# Fitting a minibinder around a tryptophan

A single tryptophan sits in this binding site, in the company of phenylalanines, a loop bearing histidine and tyrosine, and a helix rich in glutamate. The target is a ferric siderophore reductase C-terminal domain-containing protein from Paenibacillus, possibly just one domain of it, and the binder is a helical miniprotein of 82 residues.

Target sequence: MGTVDFQQLEEKFFLTLNKLENIVLTIPALDLLKVENMKHLIDTYGTLIKARERSTAAAFFISWYAGVCGAMQYMLYRGDELLLDLSLSNLSVQLYAGDHYPLFSFKINEARFSQVPIMDRDDGYKKSLDSFYREQVTPVIQILSQLAQINVIPLWGQIVNALYAQMEEELIEASDEKSRTRIIYYFKLLTHDVDASAFALRKNPFDIKPNFIQHPNIPDQKMLMKTACCLAYCLDSEFGYCYACPRLKEKDRALMRANER

Starting binder: ARHYIRLRFLKALVERFPSLTPQVILSDLRVIRPFFRVFGSEDSFKFKALLDETIAAVENGDYTDEELHQRLKDLDDINARV

Modelled complex:
């Protein structure tokens, strides 16, 4: 009980305590705030995934880094009094060659924690979220935006997509109403109570209007459309657009439903 | 990006079977797990359940080659819809 479940962090959030084998490149995450280091990471990764543009590699990297953001939400959803240090100074990025595709893992350098005041838990969580996004996530997004010459909005969209999906899964898996209420409440802390300045934007990027589309296989069900495209259609592959992609026209989405096999 | 990465791993697992060792298959299935989150569709529950059952079967050695190959094909098929 008392400590974070590191097996869950590995299974759901791309985090590990271990230095992995088959490392292509590893770098302290804080060093990515220097453009030459981020460039090296993104260009190495982009080559491995056969991205035609640096922007695709950047969007893909952020999709992995969204796991770290999800781990912050995971701790809040559990009501943890001790928050694992997920700052860039406590993370090492590990790009490794899987048997079939290159992967990222974020190594937690030390299992260290900060205390959240018991008397005002919600204010403590809000301040922790504000500082995490302001001091850790936003600088990463800004340097990627500059390097890849892409707007920050699609990059934020990768994290937004991931955290909305995580929140929905947490609600489905919750065992009682108290847990569901806590999940909803602490998700709203992020989407509504953290000031837009933490993201260096005029509006909080998590404060979106959900857009629902017809489920690909079940006519009477809907699913959430993604808020931003991951740019996979720019890979040197046949993949194209995923079903939930906002760039996909409804006519093309209907074709995908008709071809469901 | 999550869907694409799942696709790459599942296609490879299906195409390279039976030349892969159980240890490699298990490692790859574990890699796929964090790229998937359940949402409210029946297919998303089926994918999660089948993925977890397949991992457990490989961990326990509780399968035939034919059974495992079919589970990998089923995962690949469902992945196109989730």
């Amino acid at each position: 009980m008392g400590t974070v479940d590191f097996q869950q962090l590995e299974e759901k959030f791309f985090l590990t305590l271990n230095k992995l084998e088959n490392i292509v490149l590893t770098i302290p995450a804080l060093d990515l705030l220097k453009v030459e280091n981020m460039k090296h990471l993104i260009d190495t990764y982009g080559t491995l995934i056969k991205a035609r543009e640096r922007s695709t590699a950047a969007a893909f990297f952020i999709s992995w880094y969204a796991g770290v953001c999800g781990a912050m939400q995971y701790m809040l959803y559990r009501g943890d009094e001790l928050l694992l240090d997920l700052s860039l100074s406590n993370l090492s990025v590990q790009l490794y060659a899987g048997d079939h595709y290159p992967l990222f893992s974020f190594k937690i350098n030390e299992a260290r924690f900060s205390q959240v005041p018991i008397m005002d838990r919600d204010d403590g969580y809000k301040k922790s979220l504000d500082s995490f996004y302001r001091e850790q996530v936003t600088p990463v997004i800004q340097i990627l935006s500059q390097l890849a010459q892409i707007n920050v909005i699609p990059l934020w969209g990768q994290i937004v997509n991931a955290l909305y999906a995580q929140m929905e899964e947490e609600l489905i898996e919750a065992s009682d109403e108290k847990s569901r209420t806590r999940i909803i409440y602490y998700f709203k802390l992020l989407t509504h109570d953290v000031d837009a300045s933490a993201f260096a934007l005029r509006k909080n990027p998590f404060d979106i209007k959900p857009n629902f589309i017809q489920h690909p296989n079940i006519p009477d069900q809907k699913m959430l459309m993604k808020t931003a495209c991951c740019l996979a259609y720019c890979l040197d592959s046949e993949f194209g657009y995923c079903y939930a992609c906002p760039r996909l026209k409804e006519k093309d989405r209907a074709l995908m439903r008709a071809n469901e096999r | 990006a999550r869907h694409y990465i799942r696709l790459r791993f599942l296609k490879a697992l299906v195409e390279r079977f039976p030349s892969l060792t159980p240890q490699v298959i298990l490692s790859d299935l574990r890699v796929i797990r964090p790229f998937f989150r359940v949402f409210g569709s029946e297919d998303s529950f089926k994918f999660k359940a089948l993925l977890d059952e397949t991992i457990a079967a490989v961990e326990n050695g509780d399968y035939t080659d034919e059974e495992l190959h079919q589970r990998l094909k089923d995962l690949d098929d469902i992945n196109a819809r989730v």

Every structure and outcome here is a computational prediction, with no experimental measurement behind it. Each trial mutates the best binder so far, called the reference, and is compared with it.

## The target's F14 loop and the binder's N-terminus

What does P34K do to binder helix 2, where the proline rests against target E11, K12 and F14? It brings a large predicted gain and becomes the reference. The lysine keeps those partners, adds target F13 and hydrogen-bonds to the backbone of target E10. Its longer reach may help, as may removing a proline from a helix.

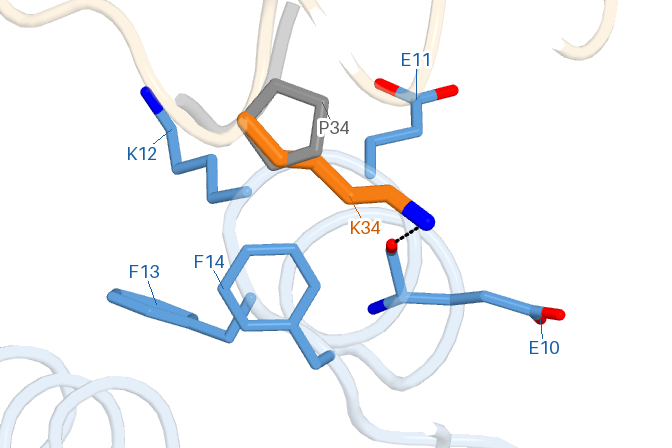
P34K beside target E10 through F14, with the old side chain in gray, the new one in orange and target residues in blue. Only one of the repeated predictions is pictured each time, with dashes for its possible hydrogen bonds; only those that persist from model to model count as bonds in the text.

How does A1I + L13S fare, given that binder A1 lies against target F60 and C230 while binder L13 only grazes target H100? The pair ranks far worse, and no reliable bound arrangement emerges. Isoleucine could crowd the terminus, or serine could weaken helix 1, but the two effects cannot be separated.

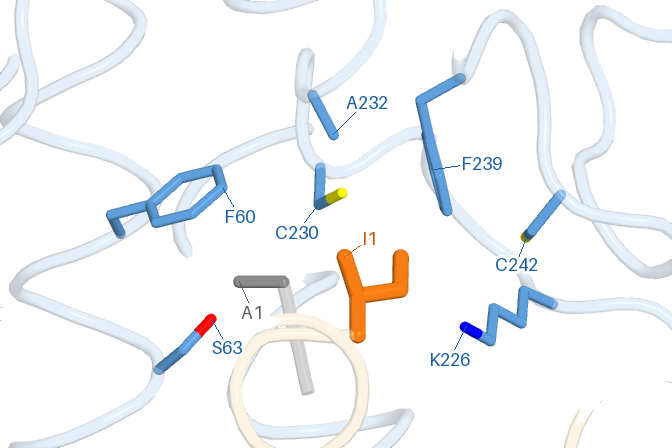
A1I laid onto the earlier design's pose, near target F60, C230 and F239.

What about R8Y + K34R, which changes the binder's contact with target Y101 and its lysine beside target E10 through F14? This is computed to be unfavorable. Binder Y8 still meets Y101, but R34 retains only target F14. That points toward position 34, where arginine's broad tip may fit less well despite carrying the same charge.

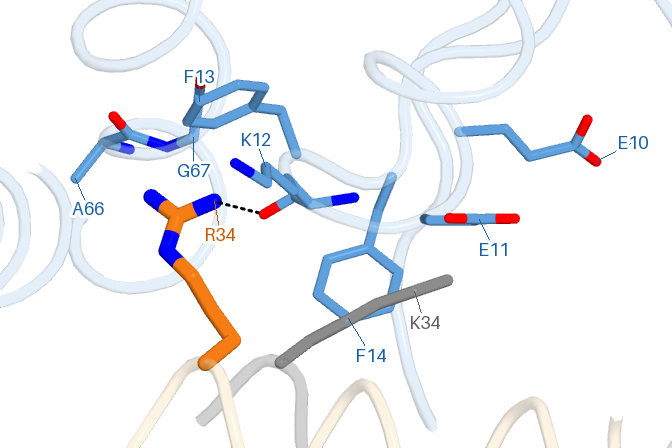
K34R with target E10 through F14, A66 and G67.

## Helix 1 and the surroundings of target H100

Does R8F + L20N matter, with binder R8 leaning on target Y101 and binder L20 on target H100? The ranking is essentially unchanged, so the reference stays. Binder F8 touches both rings, while N20 hardly reaches H100. Either both mutations are tolerated or their effects cancel.

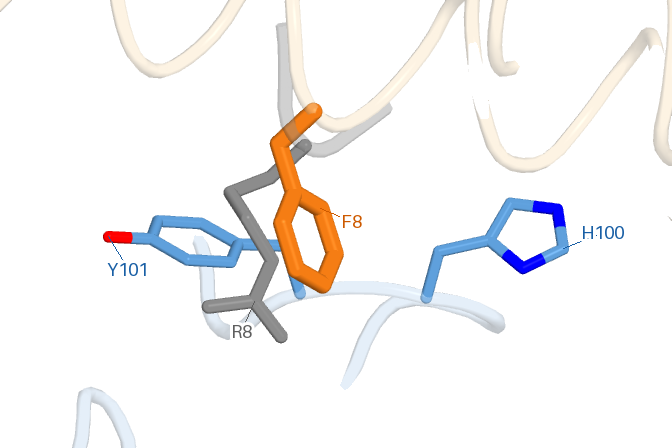
R8F next to target H100 and Y101.

And L7I + L20N, which pairs the same loop mutation with a change to the leucine against target F239? Again the calculation shows no real preference, and neither mutation is kept. Binder I7 maintains the F239 contact, as a similar hydrocarbon might, and N20 just brushes target D99. Leucine at binder position 20 appears dispensable.

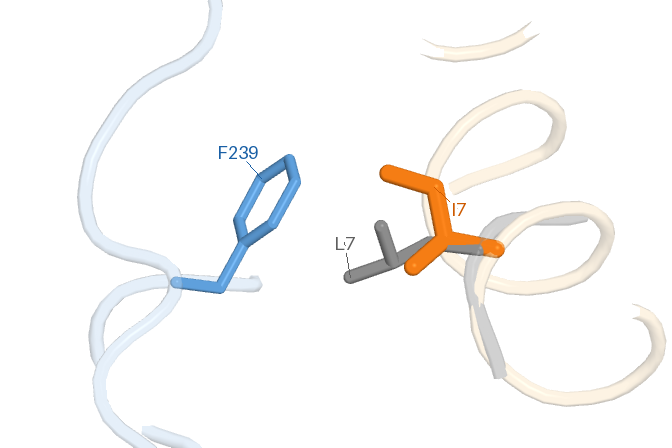
L7I beside target F239.

What follows from V24R + R37E? Binder V24 touches target D99, while R37 lies along target A165 and Q166, forms a salt bridge with target E169 and hydrogen-bonds to the target K12 backbone. The result is a predicted loss. New salt bridges join binder R24 to target D99 and binder E37 to target K226, but position 37 gives up its original polar links, and binder V38 loses its backbone hydrogen bond to E169. The new pairings seem not to repay the old network.

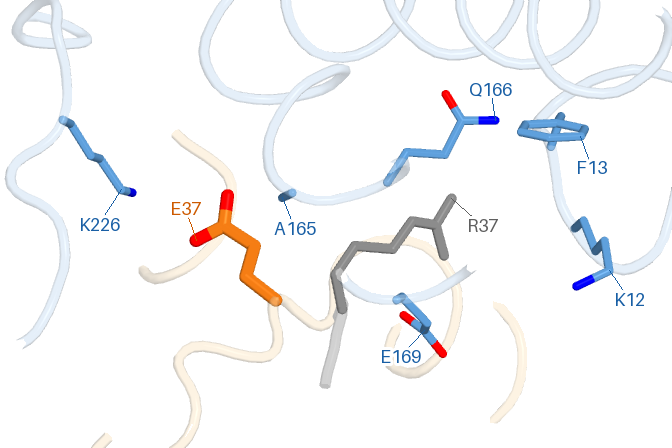
R37E among target K12, A165, Q166, E169 and K226.

How does the binder respond to I5T + D28S, when I5 sits against target F60 and W64 and D28 hydrogen-bonds to target H100? The calculation strongly disfavors the pair and cannot place the binder with confidence. Threonine offers the aromatic rings less nonpolar surface, and serine may be too short to reach the histidine. Either could be responsible.

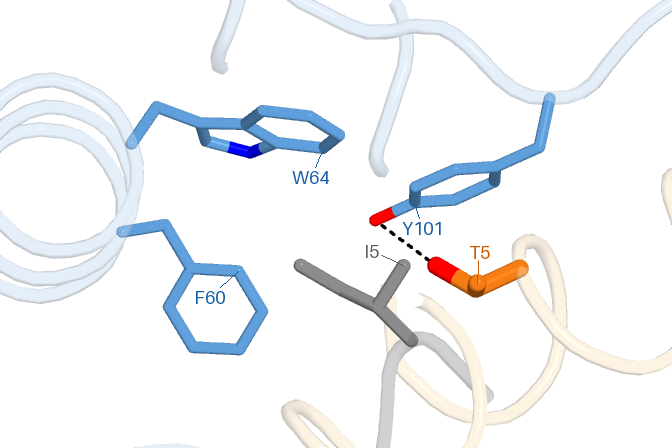
I5T with target F60, W64 and Y101.

## The aromatic patch and its borders

What happens with R2F, at a binder arginine that only skims target N161, A162 and A165? It ranks worse. The phenylalanine reaches target F14, S63 and W64, but elsewhere binder A1 loses target C230, Y4 loses target A232, and R16 loses a hydrogen bond to the target D99 backbone. Accommodating the ring may disturb the seating of helix 1.

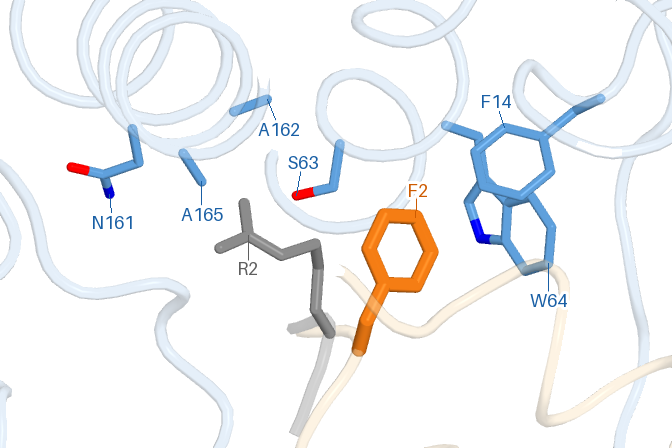
R2F with target F14, S63, W64, N161, A162 and A165.

Where does A1D + V31D lead, replacing the alanine against target F60 and C230 and the valine against target W64? It leads to a large predicted loss, with no dependable model of the complex. Both mutations put a carboxylate beside nonpolar groups, where shedding water is probably costly.

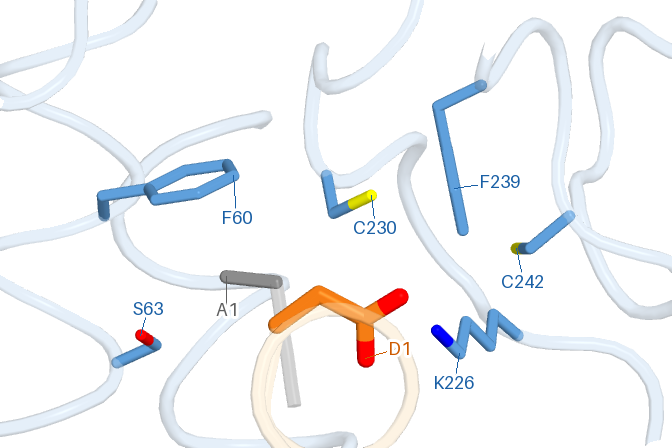
A1D near target F60, C230 and F239.

What is the effect of L13Y, at the binder leucine that scarcely meets target H100? It is computed to be strongly unfavorable. The tyrosine finds no lasting partner on the target, and the contacts do not explain the result. Since the variant containing L13S also ranks far worse, this leucine may support the binder's own fold.

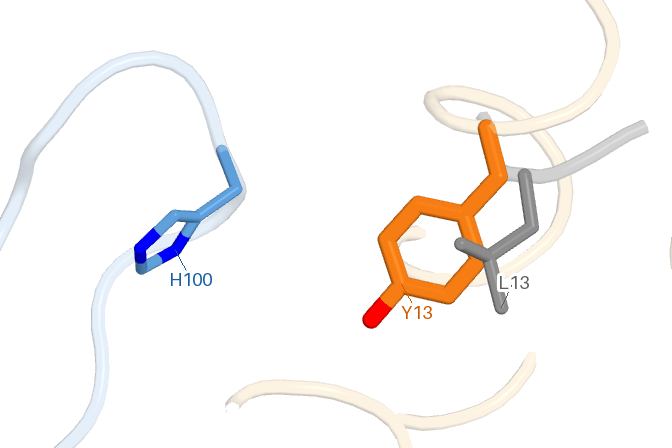
L13Y and target H100.

How about A12I + V38E? Binder A12 lies against target H100, and V38 touches target E169 and hydrogen-bonds to it through the backbone. The variant ranks far worse, and its position on the target is uncertain. Glutamate may be repelled by the target's acidic helix, while isoleucine may be too bulky beside H100.

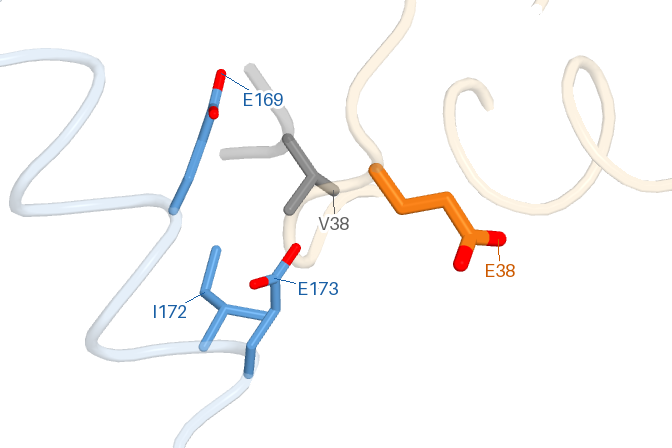
V38E alongside target E169, I172 and E173.

What comes of R2F + L7S, changing both the loosely engaged arginine and the leucine against target F239? The pair is favored by the calculation and becomes the reference. Binder F2 again meets target F14, S63 and W64, while S7 hardly touches F239. This time binder A1 and Y4 keep target C230 and A232.

Because R2F alone ranks worse against the same reference, L7S makes the difference in this setting, perhaps by giving helix 1 room to settle. Its effect without F2 is untested. Binder K34 also loses its hydrogen bond to target E10, suggesting that this bond is not essential.

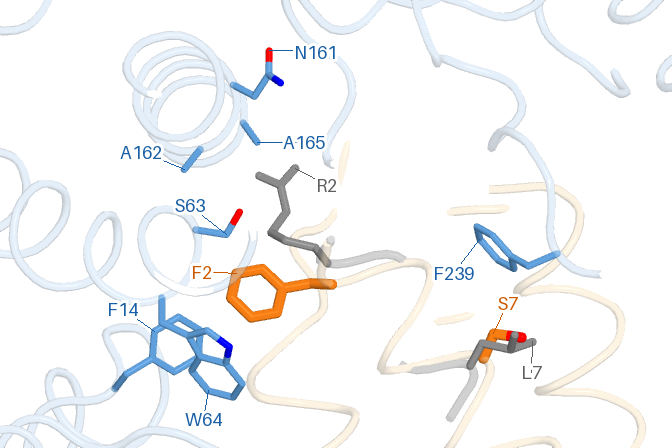
R2F + L7S with target F14, S63, W64 and F239.

## From helix 3 back across the interface

What does E42Y + D43Y do to binder helix 3, whose two acids touch target I218 and N217, respectively? It is disfavored by the calculation. Both tyrosines reach target M223, and the backbone of Y42 hydrogen-bonds to target H215. However, the binder shifts, separating its V31 from target L103 and its D28 from target D99. The larger rings may gain local contact at the expense of overall fit.

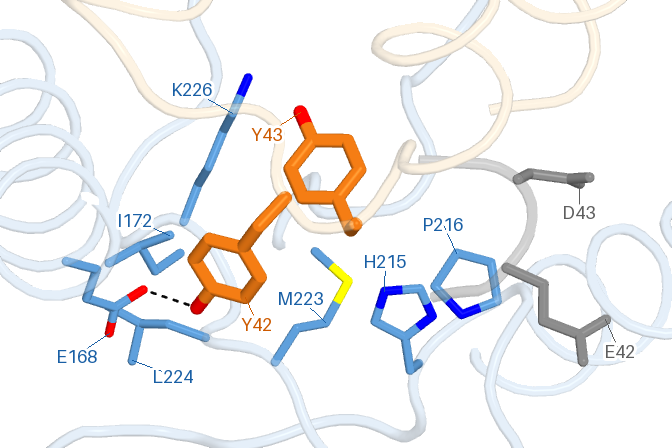
E42Y + D43Y near target H215 and M223, with the old binder laid onto the new pose.

How does R8Y behave alone, at the arginine resting on target Y101? It ranks about level with the reference and is not kept. The tyrosine touches target H100 as well as Y101, while some contacts elsewhere lapse. Although the reference has changed, this supports the suspicion that K34R accounts for the predicted loss with R8Y + K34R.

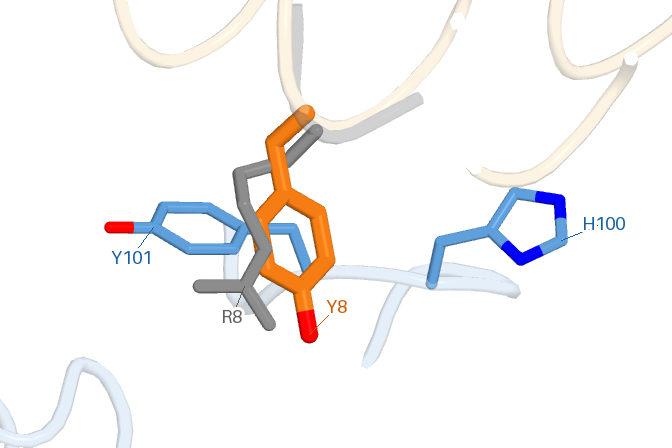
R8Y beside target H100 and Y101.

What of K34E + R37P, with binder K34 now touching target E11 and R37 linking target K12, Q166 and E169? The predicted loss is large. The binder moves, its E34 ends up against target L103, and P37 has no consistent partner. Binder I5 also leaves target W64. Placing an acid near E11 and dismantling the arginine's network are both plausible causes.

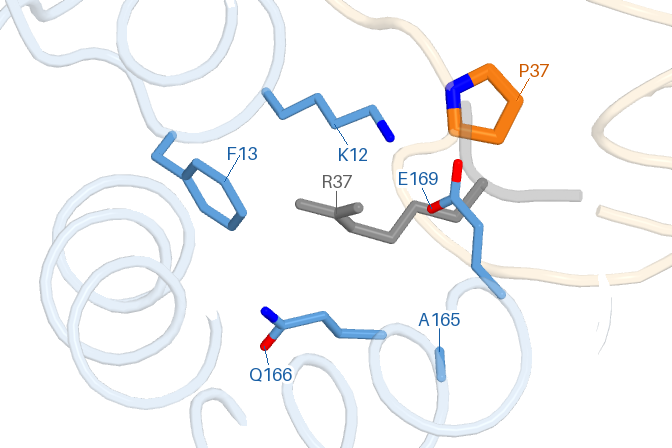
R37P with target K12, A165, Q166 and E169.

How does F35L + F39S compare, when binder F35 contacts target F14, W64 and L103, and F39 rests on target E168? It is computed to be favorable and becomes the reference. Binder L35 keeps F14 and W64, while S39 only grazes target E168 and I172. Binder R37 regains target A165, and D43 forms a hydrogen bond to target N217. Leucine may fit the aromatic patch more easily, or serine may better suit a loop beside an acid, but neither is tested alone.

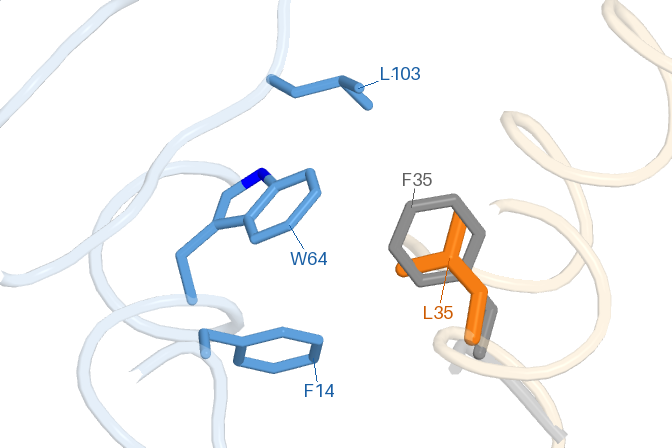
F35L among target F14, W64 and L103.

What happens with F2N + R37E, replacing the ring against target F14, S63 and W64 and the arginine between target K12 and E169? The variant ranks worse. Binder N2 makes no persistent contact, and E37 touches target A165 and E169 without the salt bridge or the hydrogen bond to K12. Lost aromatic packing and charge repulsion could both contribute.

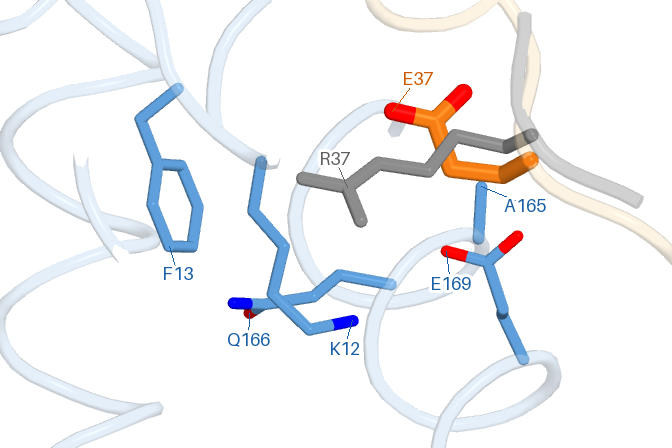
R37E beside target K12, A165, Q166 and E169.

## The interface as a whole

The best design carries R2F + L7S + P34K + F35L + F39S. It ranks far better than the start, and its interface is predicted with confidence.

Final binder: AFHYIRSRFLKALVERFPSLTPQVILSDLRVIRKLFRVSGSEDSFKFKALLDETIAAVENGDYTDEELHQRLKDLDDINARV

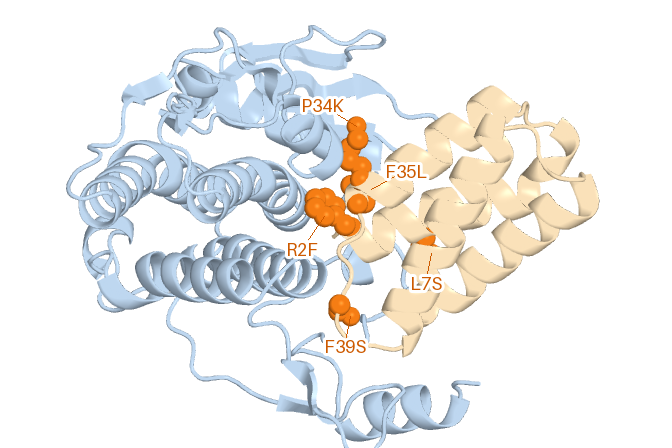
The whole final complex, with the target in pale blue, the binder in pale orange and side chains that differ from the start as orange spheres.

The predictions favor a nonpolar face over target F14, F60 and W64, built from a small A1, an aromatic F2 and the aliphatic I5 and L35. F2 is favored only alongside the small S7, and L35 is tested only with S39. Binder Y4 and F9, never varied, extend this face to target Y101, with V31 nearby on target L103.

Around that face, the models favor lysine at binder position 34 and arginine at 37, which links the target K12 backbone to target E169. Binder V38 also holds E169, while R16 and D28 hydrogen-bond to target H100. Binder position 8 appears to accept either arginine or an aromatic ring.

The calculation disfavors variants that put acids at binder positions 1, 31, 34, 37 or 38, add bulk at 1, 12, 42 or 43, or make position 5 polar, although that evidence comes from paired mutations. It also favors leaving binder L13 in place, however little of the target that leucine touches.